Designing a small protein binder for a GNAT family N-acetyltransferase

The site on this target, a GNAT family N-acetyltransferase from Gammaproteobacteria, poses a mixed chemical problem. It presents a strand edge with backbone groups available for hydrogen bonding, bulky aromatic and aliphatic side chains, and scattered charges. A binder has to cover greasy surface without leaving polar groups stranded. All structures and binding outcomes described here are computational predictions, not measurements.

Target sequence: MWTSWTLLGFGVWVIQCKDTQAIVGTCGFWQGYGWPRELTWWILPEFRGQGIATEASLCAIDHAYNQWHWERVETYMNDNNNAARALVEKLGGEIIHRARFSDGLERNVYHLPNTR

Starting binder, 93 residues: RNLRFIDPFVRIDIDPDGTARIEVYDNDDRDGRISPRRVRRDLRQLVDVLRRIRADGSPSGSGGSFKLDIMIRAVERALAMPDSSLNITYVRQ

Backbone model:
Amino acid sequence: MWTSWTLLGFGVWVIQCKDTQAIVGTCGFWQGYGWPRELTWWILPEFRGQGIATEASLCAIDHAYNQWHWERVETYMNDNNNAARALVEKLGGEIIHRARFSDGLERNVYHLPNTR
Amino acid sequence: RNLRFIDPFVRIDIDPDGTARIEVYDNDDRDGRISPRRVRRDLRQLVDVLRRIRADGSPSGSGGSFKLDIMIRAVERALAMPDSSLNITYVRQ
Repeated sequence: MWTSWTLLGFGVWVIQCKDTQAIVGTCGFWQGYGWPRELTWWILPEFRGQGIATEASLCAIDHAYNQWHWERVETYMNDNNNAARALVEKLGGEIIHRARFSDGLERNVYHLPNTR
Repeated sequence: RNLRFIDPFVRIDIDPDGTARIEVYDNDDRDGRISPRRVRRDLRQLVDVLRRIRADGSPSGSGGSFKLDIMIRAVERALAMPDSSLNITYVRQ
């Protein structure tokens, strides 16, 4: 089986609110060509600011570590993405290094802990 | 606790020629059988969510509208393929 995680690929879930059955966003993992694999998430505008990204990201991280047995879960964001940085810090993320990416920008790369 | 991930989880791998391969996880089906009808329903739901996020245009989430464009295009290509051409892999969790 070839692996697109070294070229281009993603795997995401659709997120649903149990109480209302509303579809609220998506969460999972992305890997662009030549880039490290990253936790990725997006929340529909009417559902932002309710802790949904935090809850969904914790679930995705747990799945990667405890179902897929990944050795590490990482993410990164542009320096001006304050909301993503705040969320990653809330998840217990810590900077492991700073890298230059193929688009010419530098970004801190965060490790996300296995809380189990 | 108020959230659930909708099963199945859909992973799409994109070959250099643009061909999509789909891996599907179904926690509710112990035999790992997922019909093409269920897969297409879930892909339509996914692409609708991605399109709505993309259309909003405001900075949100992990960023990178180009990622949304690539994901939307990949799901659209998968939806255009006949059932016999989908590269569906059953993965148990």

The starting binder lays its first two strands, joined by a loop, along the target, and its two helices cover neighbouring surface. Each design adds mutations to the parent sequence, the best binder so far, and is compared with it. Mutations are always in the binder, and target residues are labelled as such.

The first design, N2I, I53S and L68Y, ranks worse than the start. I2 keeps its backbone pairing with target K18 but loses contact with target D19 and E55. In the first helix, S53 hydrogen-bonds to target W42 but no longer reaches target L44, and in the second, Y68 only grazes the W42 that leucine rested against. Poorer coverage of this hydrophobic patch may contribute.

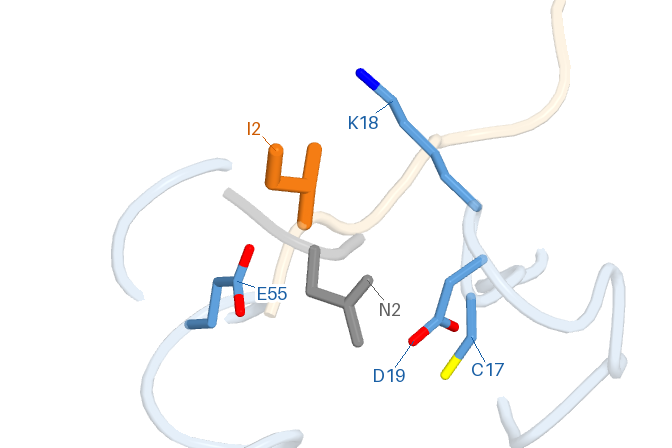
N2I near target C17, K18, D19 and E55, with the old side chain gray, the new one orange and target residues blue. In every panel, a dashed line is a polar contact in that particular model; the text counts only contacts that most of the models share.

I12L, Y25H and L46W together are predicted to be tolerated, with no clear gain. In the first helix, W46 keeps leucine's contacts with target V12 and V14 and adds a hydrogen bond to target T26. L12, in the second strand, loses both backbone pairing and side-chain contact with target F10, while H25 merely brushes target W68. Gains and losses may cancel, and the parent stays.

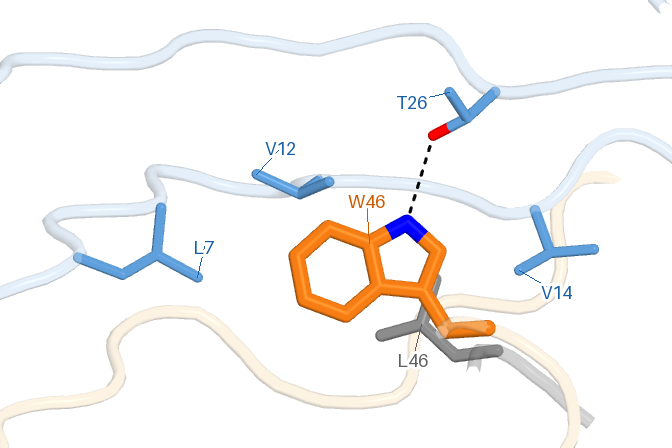
L46W with target L7, V12, V14 and T26.

With F9N, R11N and D56E, computed binding goes down. F9 lies against target G11, V12, W13 and W68, whereas the small, polar N9 finds no lasting partner. N11 trades target W5 and G11 for L7, and E56 preserves the salt bridge to target R48. Losing the ring is the likeliest cause.

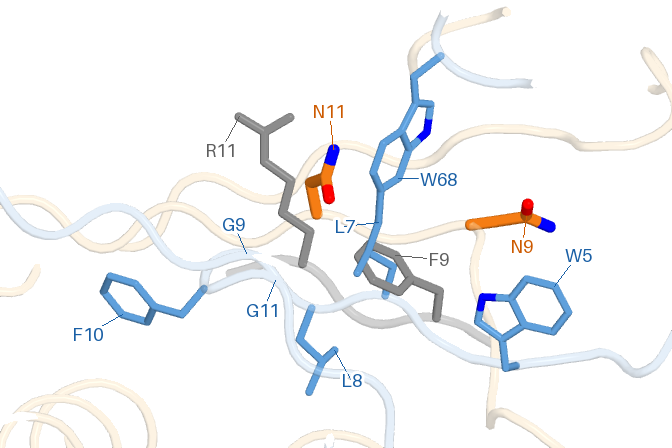
R11N and F9N with target W5, L7, F10, G11 and W68.

The design with L3V, F9Y and Q45R is predicted to bind more tightly. Y9 keeps the phenylalanine's contacts, adds target W2 and F29, and hydrogen-bonds to the backbone of target G11. V3, in the first strand, gives up target C17 but retains I15, I52 and E55, and R45 hardly meets the target. Tyrosine, a ring with a polar tip, offers the clearest explanation, though it is not tested alone. All three mutations enter the parent sequence.

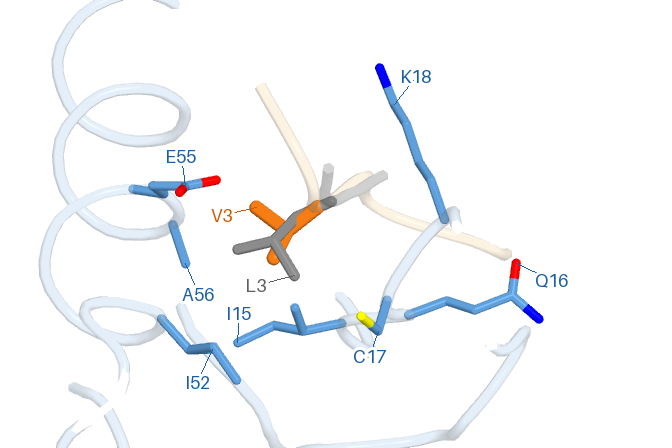
L3V among target I15, C17, I52, E55 and A56.

R11E, L50K and S58G are predicted to diminish binding sharply. E11 loses arginine's contacts with target W2, G9 and F10, and G58 has no hydroxyl to bond with target R48. K50 puts a charge in the first helix, where leucine only skimmed target T26. The contacts do not single out a culprit.

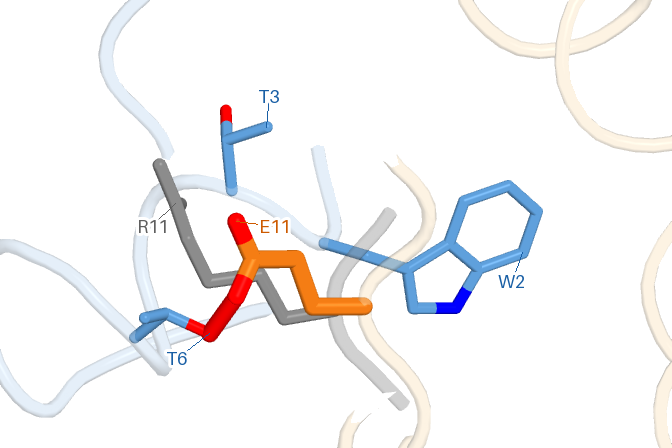
R11E near target W2, T3 and T6, with the old binder laid onto the new pose.

Combining D13Q, V49S and S60I gives a design that ranks far worse. Q13 shifts from target T6 to L7, and S49 from target G25 to V14. I60 gains a backbone bond to target I43 and leans on target R48. Elsewhere, V3 loses its hydrogen bond to target E55 and Y9 leaves target F29. A polar serine may suit the nonpolar surface poorly, but these changes do not readily explain so large a drop.

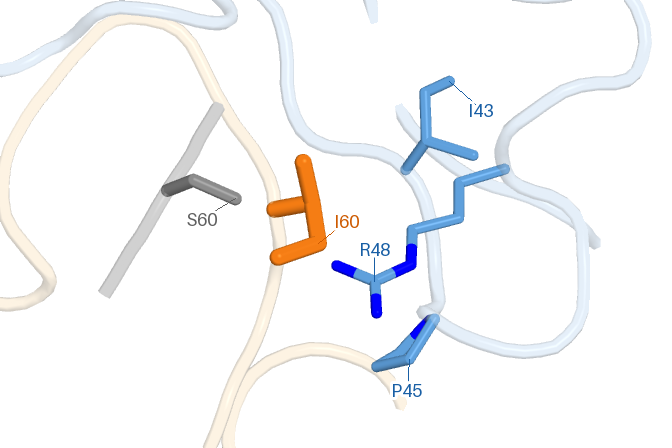
S60I with target I43, P45 and R48.

N2H, D13Y and I14V are predicted to be advantageous. H2 keeps asparagine's hydrogen bonds to target K18 and E55. Y13 lies over target L8 and G9, where aspartate touched T6, and V14 exchanges backbone pairing with target L7 and L8 for contact with target W2. Y9 also gains a hydrogen bond to the backbone of target F29. The second strand may sit better against this hydrophobic stretch, although the credit cannot be divided. The parent sequence takes on all three.

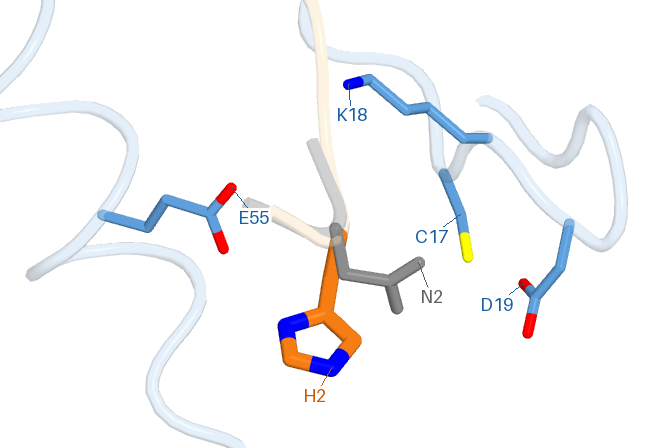
N2H beside target C17, K18, D19 and E55.

A design carrying F5L, I53V and Q93N is predicted to bind more weakly. F5, in the first strand, sits among target W13, I15, A56, C59 and A60, and leucine misses I15. V53 still meets target W42 and L44, while the terminal N93 largely withdraws from target W68. Each side chain shrinks, which plausibly loosens the fit.

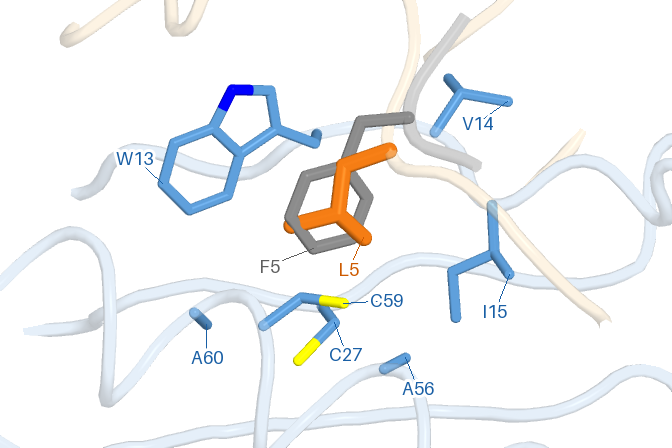
F5L among target W13, I15, A56, C59 and A60.

For F66D, L68Y and M71L, all in the second helix, computed binding falls steeply. D66 abandons the contact that phenylalanine made with target W35, and Y68 again fails to replace leucine against target W42. L71 keeps target F10 and W30. The binder shifts position as a whole, suggesting that this helix's hydrophobic face helps to seat it.

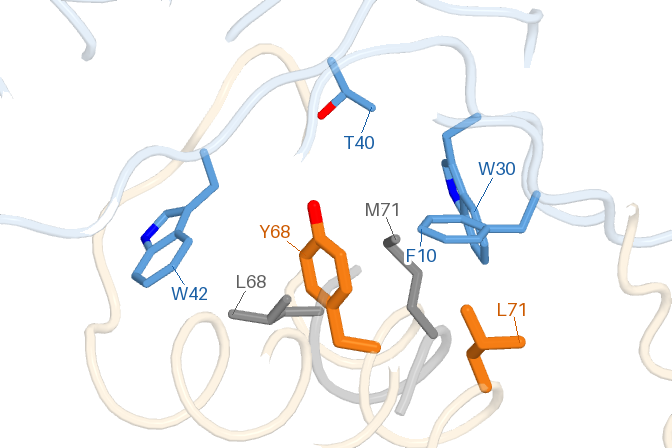
M71L and L68Y with target F10, W30, T40 and W42.

F5A, D7N and R52Q are predicted to be very damaging. Of the phenylalanine's partners, A5 retains only target W13, probably leaving a cavity. Neutral Q52 still touches target L44 but cannot form the salt bridge to target E46. New hydrogen bonds from N7 to the backbone of target V12 and V14 do not make up the difference.

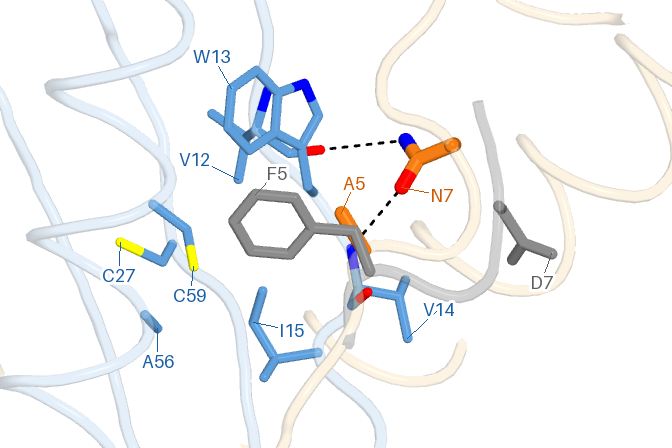
F5A and D7N with target V12, W13, V14, I15, A56 and C59.

The combination of D7N, Y9F and S58P ranks worse. F9 covers the same surface as tyrosine but loses the hydrogen bonds to the backbone of target G11 and F29, which points to a role for the hydroxyl. P58 also forfeits the bond to target R48, so the cost may be shared. N7 again bonds to the backbone of target V14.

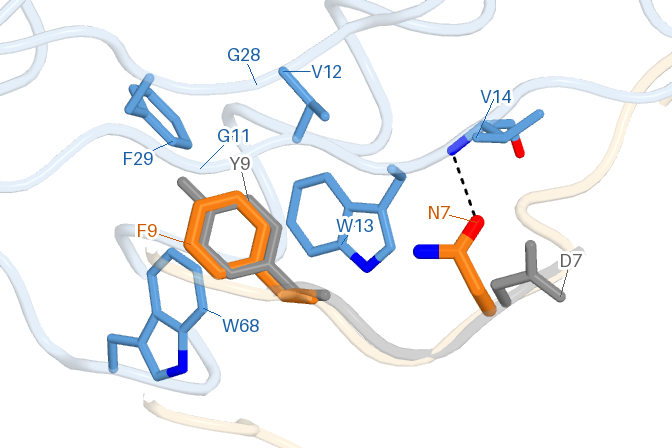
Y9F and D7N with target G11, W13, V14, F29 and W68.

With Y9H, V14I and F66Y, the binder is predicted to bind much more weakly. H9 only brushes target W13, and neighbouring V10 loses its backbone pairing with target V12. I14 leaves target W2, while Y66 moves from target W35 to W2. Histidine appears too small and polar to stand in for tyrosine.

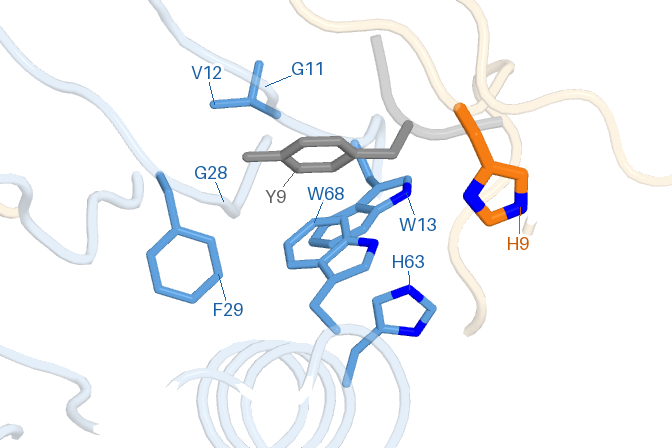
Y9H with target G11, V12, W13, F29 and W68.

With V14A, R52Y and R77M, computed binding goes down markedly. Y52 keeps contact with target L44 but replaces the salt bridge to target E46 with a hydrogen bond. A14 still touches target W2, and position 77 stays peripheral. Y13 loses target L8 and G9, and Y9 its bond to target F29. As with R52Q, the missing positive charge may matter.

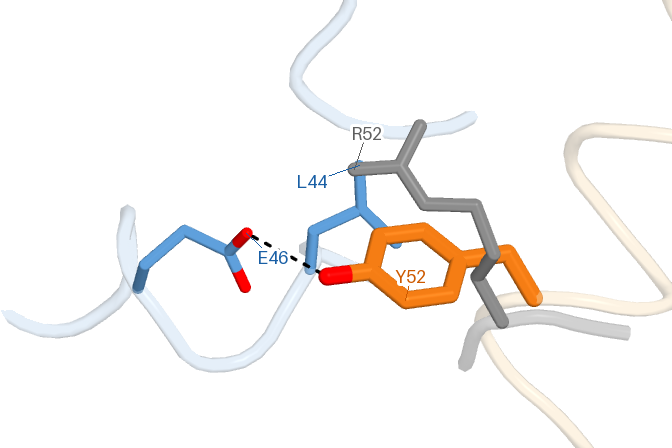
R52Y beside target L44 and E46.

V3W, F5Y and Y9H yield a design that ranks far worse. The bulky W3 reaches target C17, V24 and F47 but leaves I15 and E55. Y5 hydrogen-bonds to target E55 while losing W13, C59 and A60, as though its hydroxyl cannot be accommodated in the nonpolar pocket. H9 makes no lasting contact.

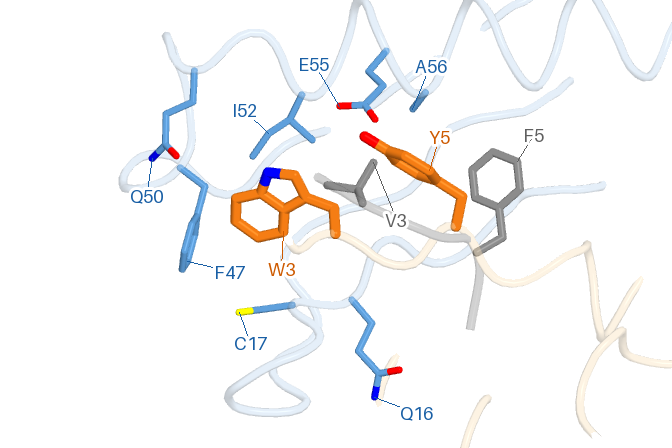
V3W and F5Y with target C17, F47, I52, E55 and A56.

V3I, R4E and V10I are predicted to diminish binding greatly. I3 retains only target I52. E4 loses arginine's backbone pairing with target Q16, its side-chain bonds to Q16 and Q21, and its contact with target K18. I10 no longer pairs with target V12. The strands seem to peel away from the target, though which mutation starts this is unclear.

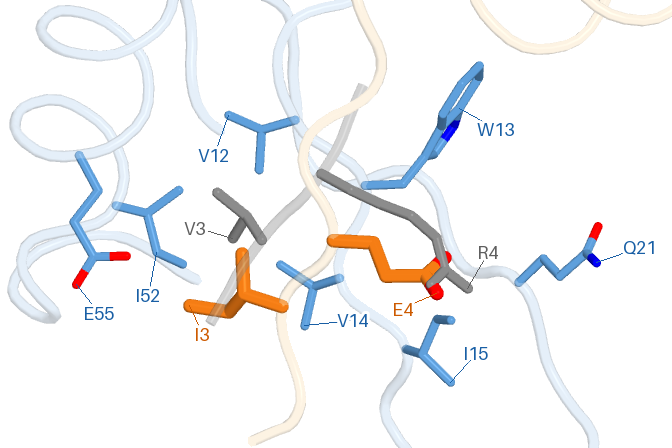
V3I and R4E with target V14, I15, Q21, I52 and E55.

The mutations G61A, R73K and A74E are predicted to be damaging. In the loop between the helices, A61 keeps the hydrogen bond to target N81 and adds contact with target W41. K73 loses arginine's contact with target W2, and E74 sets a carboxylate against target F10, probably a poor match. Y9 also loses its bond to the backbone of target F29, and Y13 its contact with target L8 and G9.

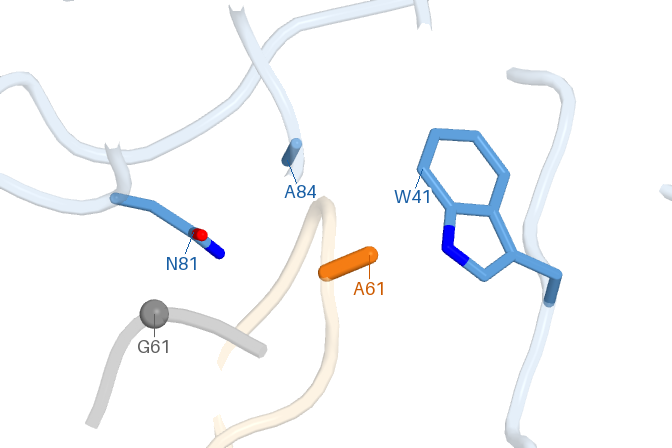
G61A near target W41, N81 and A84, with the old binder laid onto the new pose.

Introducing Y9M, V49A and V75I sends computed binding sharply down. M9 reaches target W13 and W68 but loses G11, V12, F29 and the hydrogen bonds. A49 keeps target I23 but not G25, and I75 remains marginal. Hydrophobicity alone seems insufficient at position 9.

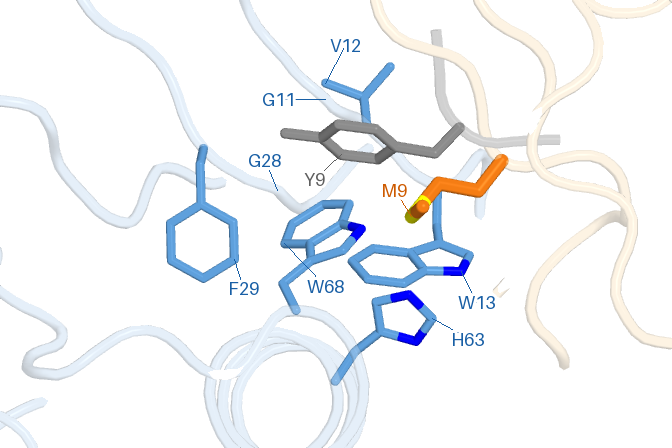
Y9M with target G11, V12, W13, F29 and W68.

V10Y, R11E and D15T leave computed binding about level, and the parent stays. Y10 preserves backbone pairing with target V12, E11 keeps target G11 but loses F10, and T15 touches target L7. Glutamate at position 11 therefore seems acceptable in this setting, which cautions against blaming it alone for the earlier drop.

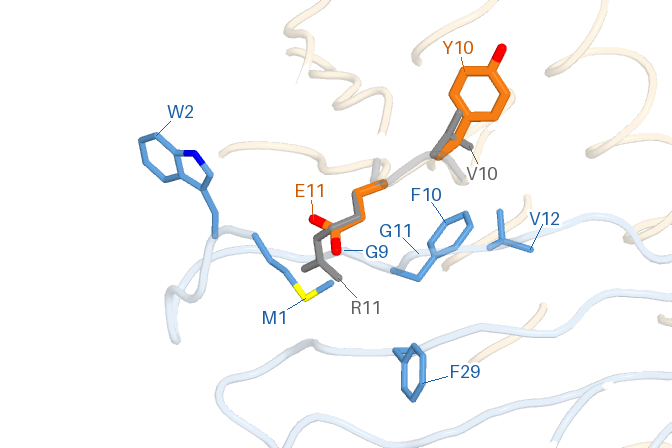
R11E and V10Y with target W2, G9, F10, G11 and V12.

The best design overall carries N2H, L3V, F9Y, D13Y, I14V and Q45R. It ranks far better than the start, and its interface is predicted with confidence.

Final binder: RHVRFIDPYVRIYVDPDGTARIEVYDNDDRDGRISPRRVRRDLRRLVDVLRRIRADGSPSGSGGSFKLDIMIRAVERALAMPDSSLNITYVRQ

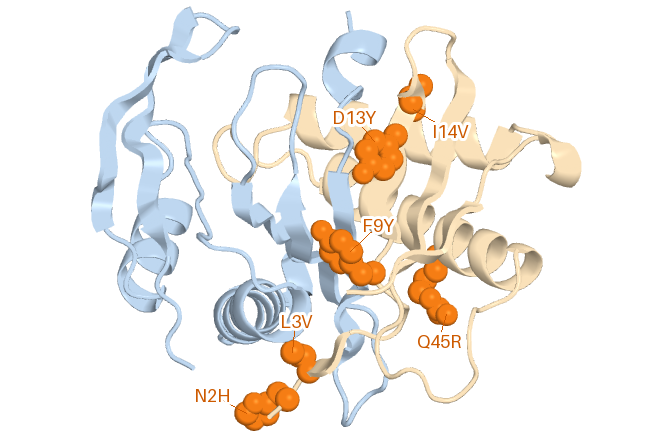
The whole final complex, with the target pale blue, the binder pale orange and side chains that differ from the start as orange spheres.

Although no mutation is tested alone, the predictions favor a binder that pairs its backbone with target F10, V12, V14, Q16 and K18 and anchors that pairing with aromatic rings. Position 5 does best as phenylalanine, in the pocket between target W13 and the helix bearing A56. Position 9 does best as tyrosine, covering target W13 and W68 while bonding to nearby backbone. The preferred strands also have a compact valine at 3, arginine at 4 and tyrosine at 13.

On the helices, the predictions favor hydrophobic side chains at 46, 49, 53, 66, 68 and 71, facing target residues such as V14, I23, W30, W35 and W42. The best design also keeps complementary polar partners, with R52 at target E46, D56 and S58 at target R48, and K67 at target E38. Positions 10, 11 and 46 show some latitude. The changes to avoid, on these predictions, are shrinking or adding polarity to the ring at 5, replacing the tyrosine at 9, enlarging 3 or 68, removing the charge at 52, and placing acidic side chains at 66 or 74, which face the target's aromatic rings.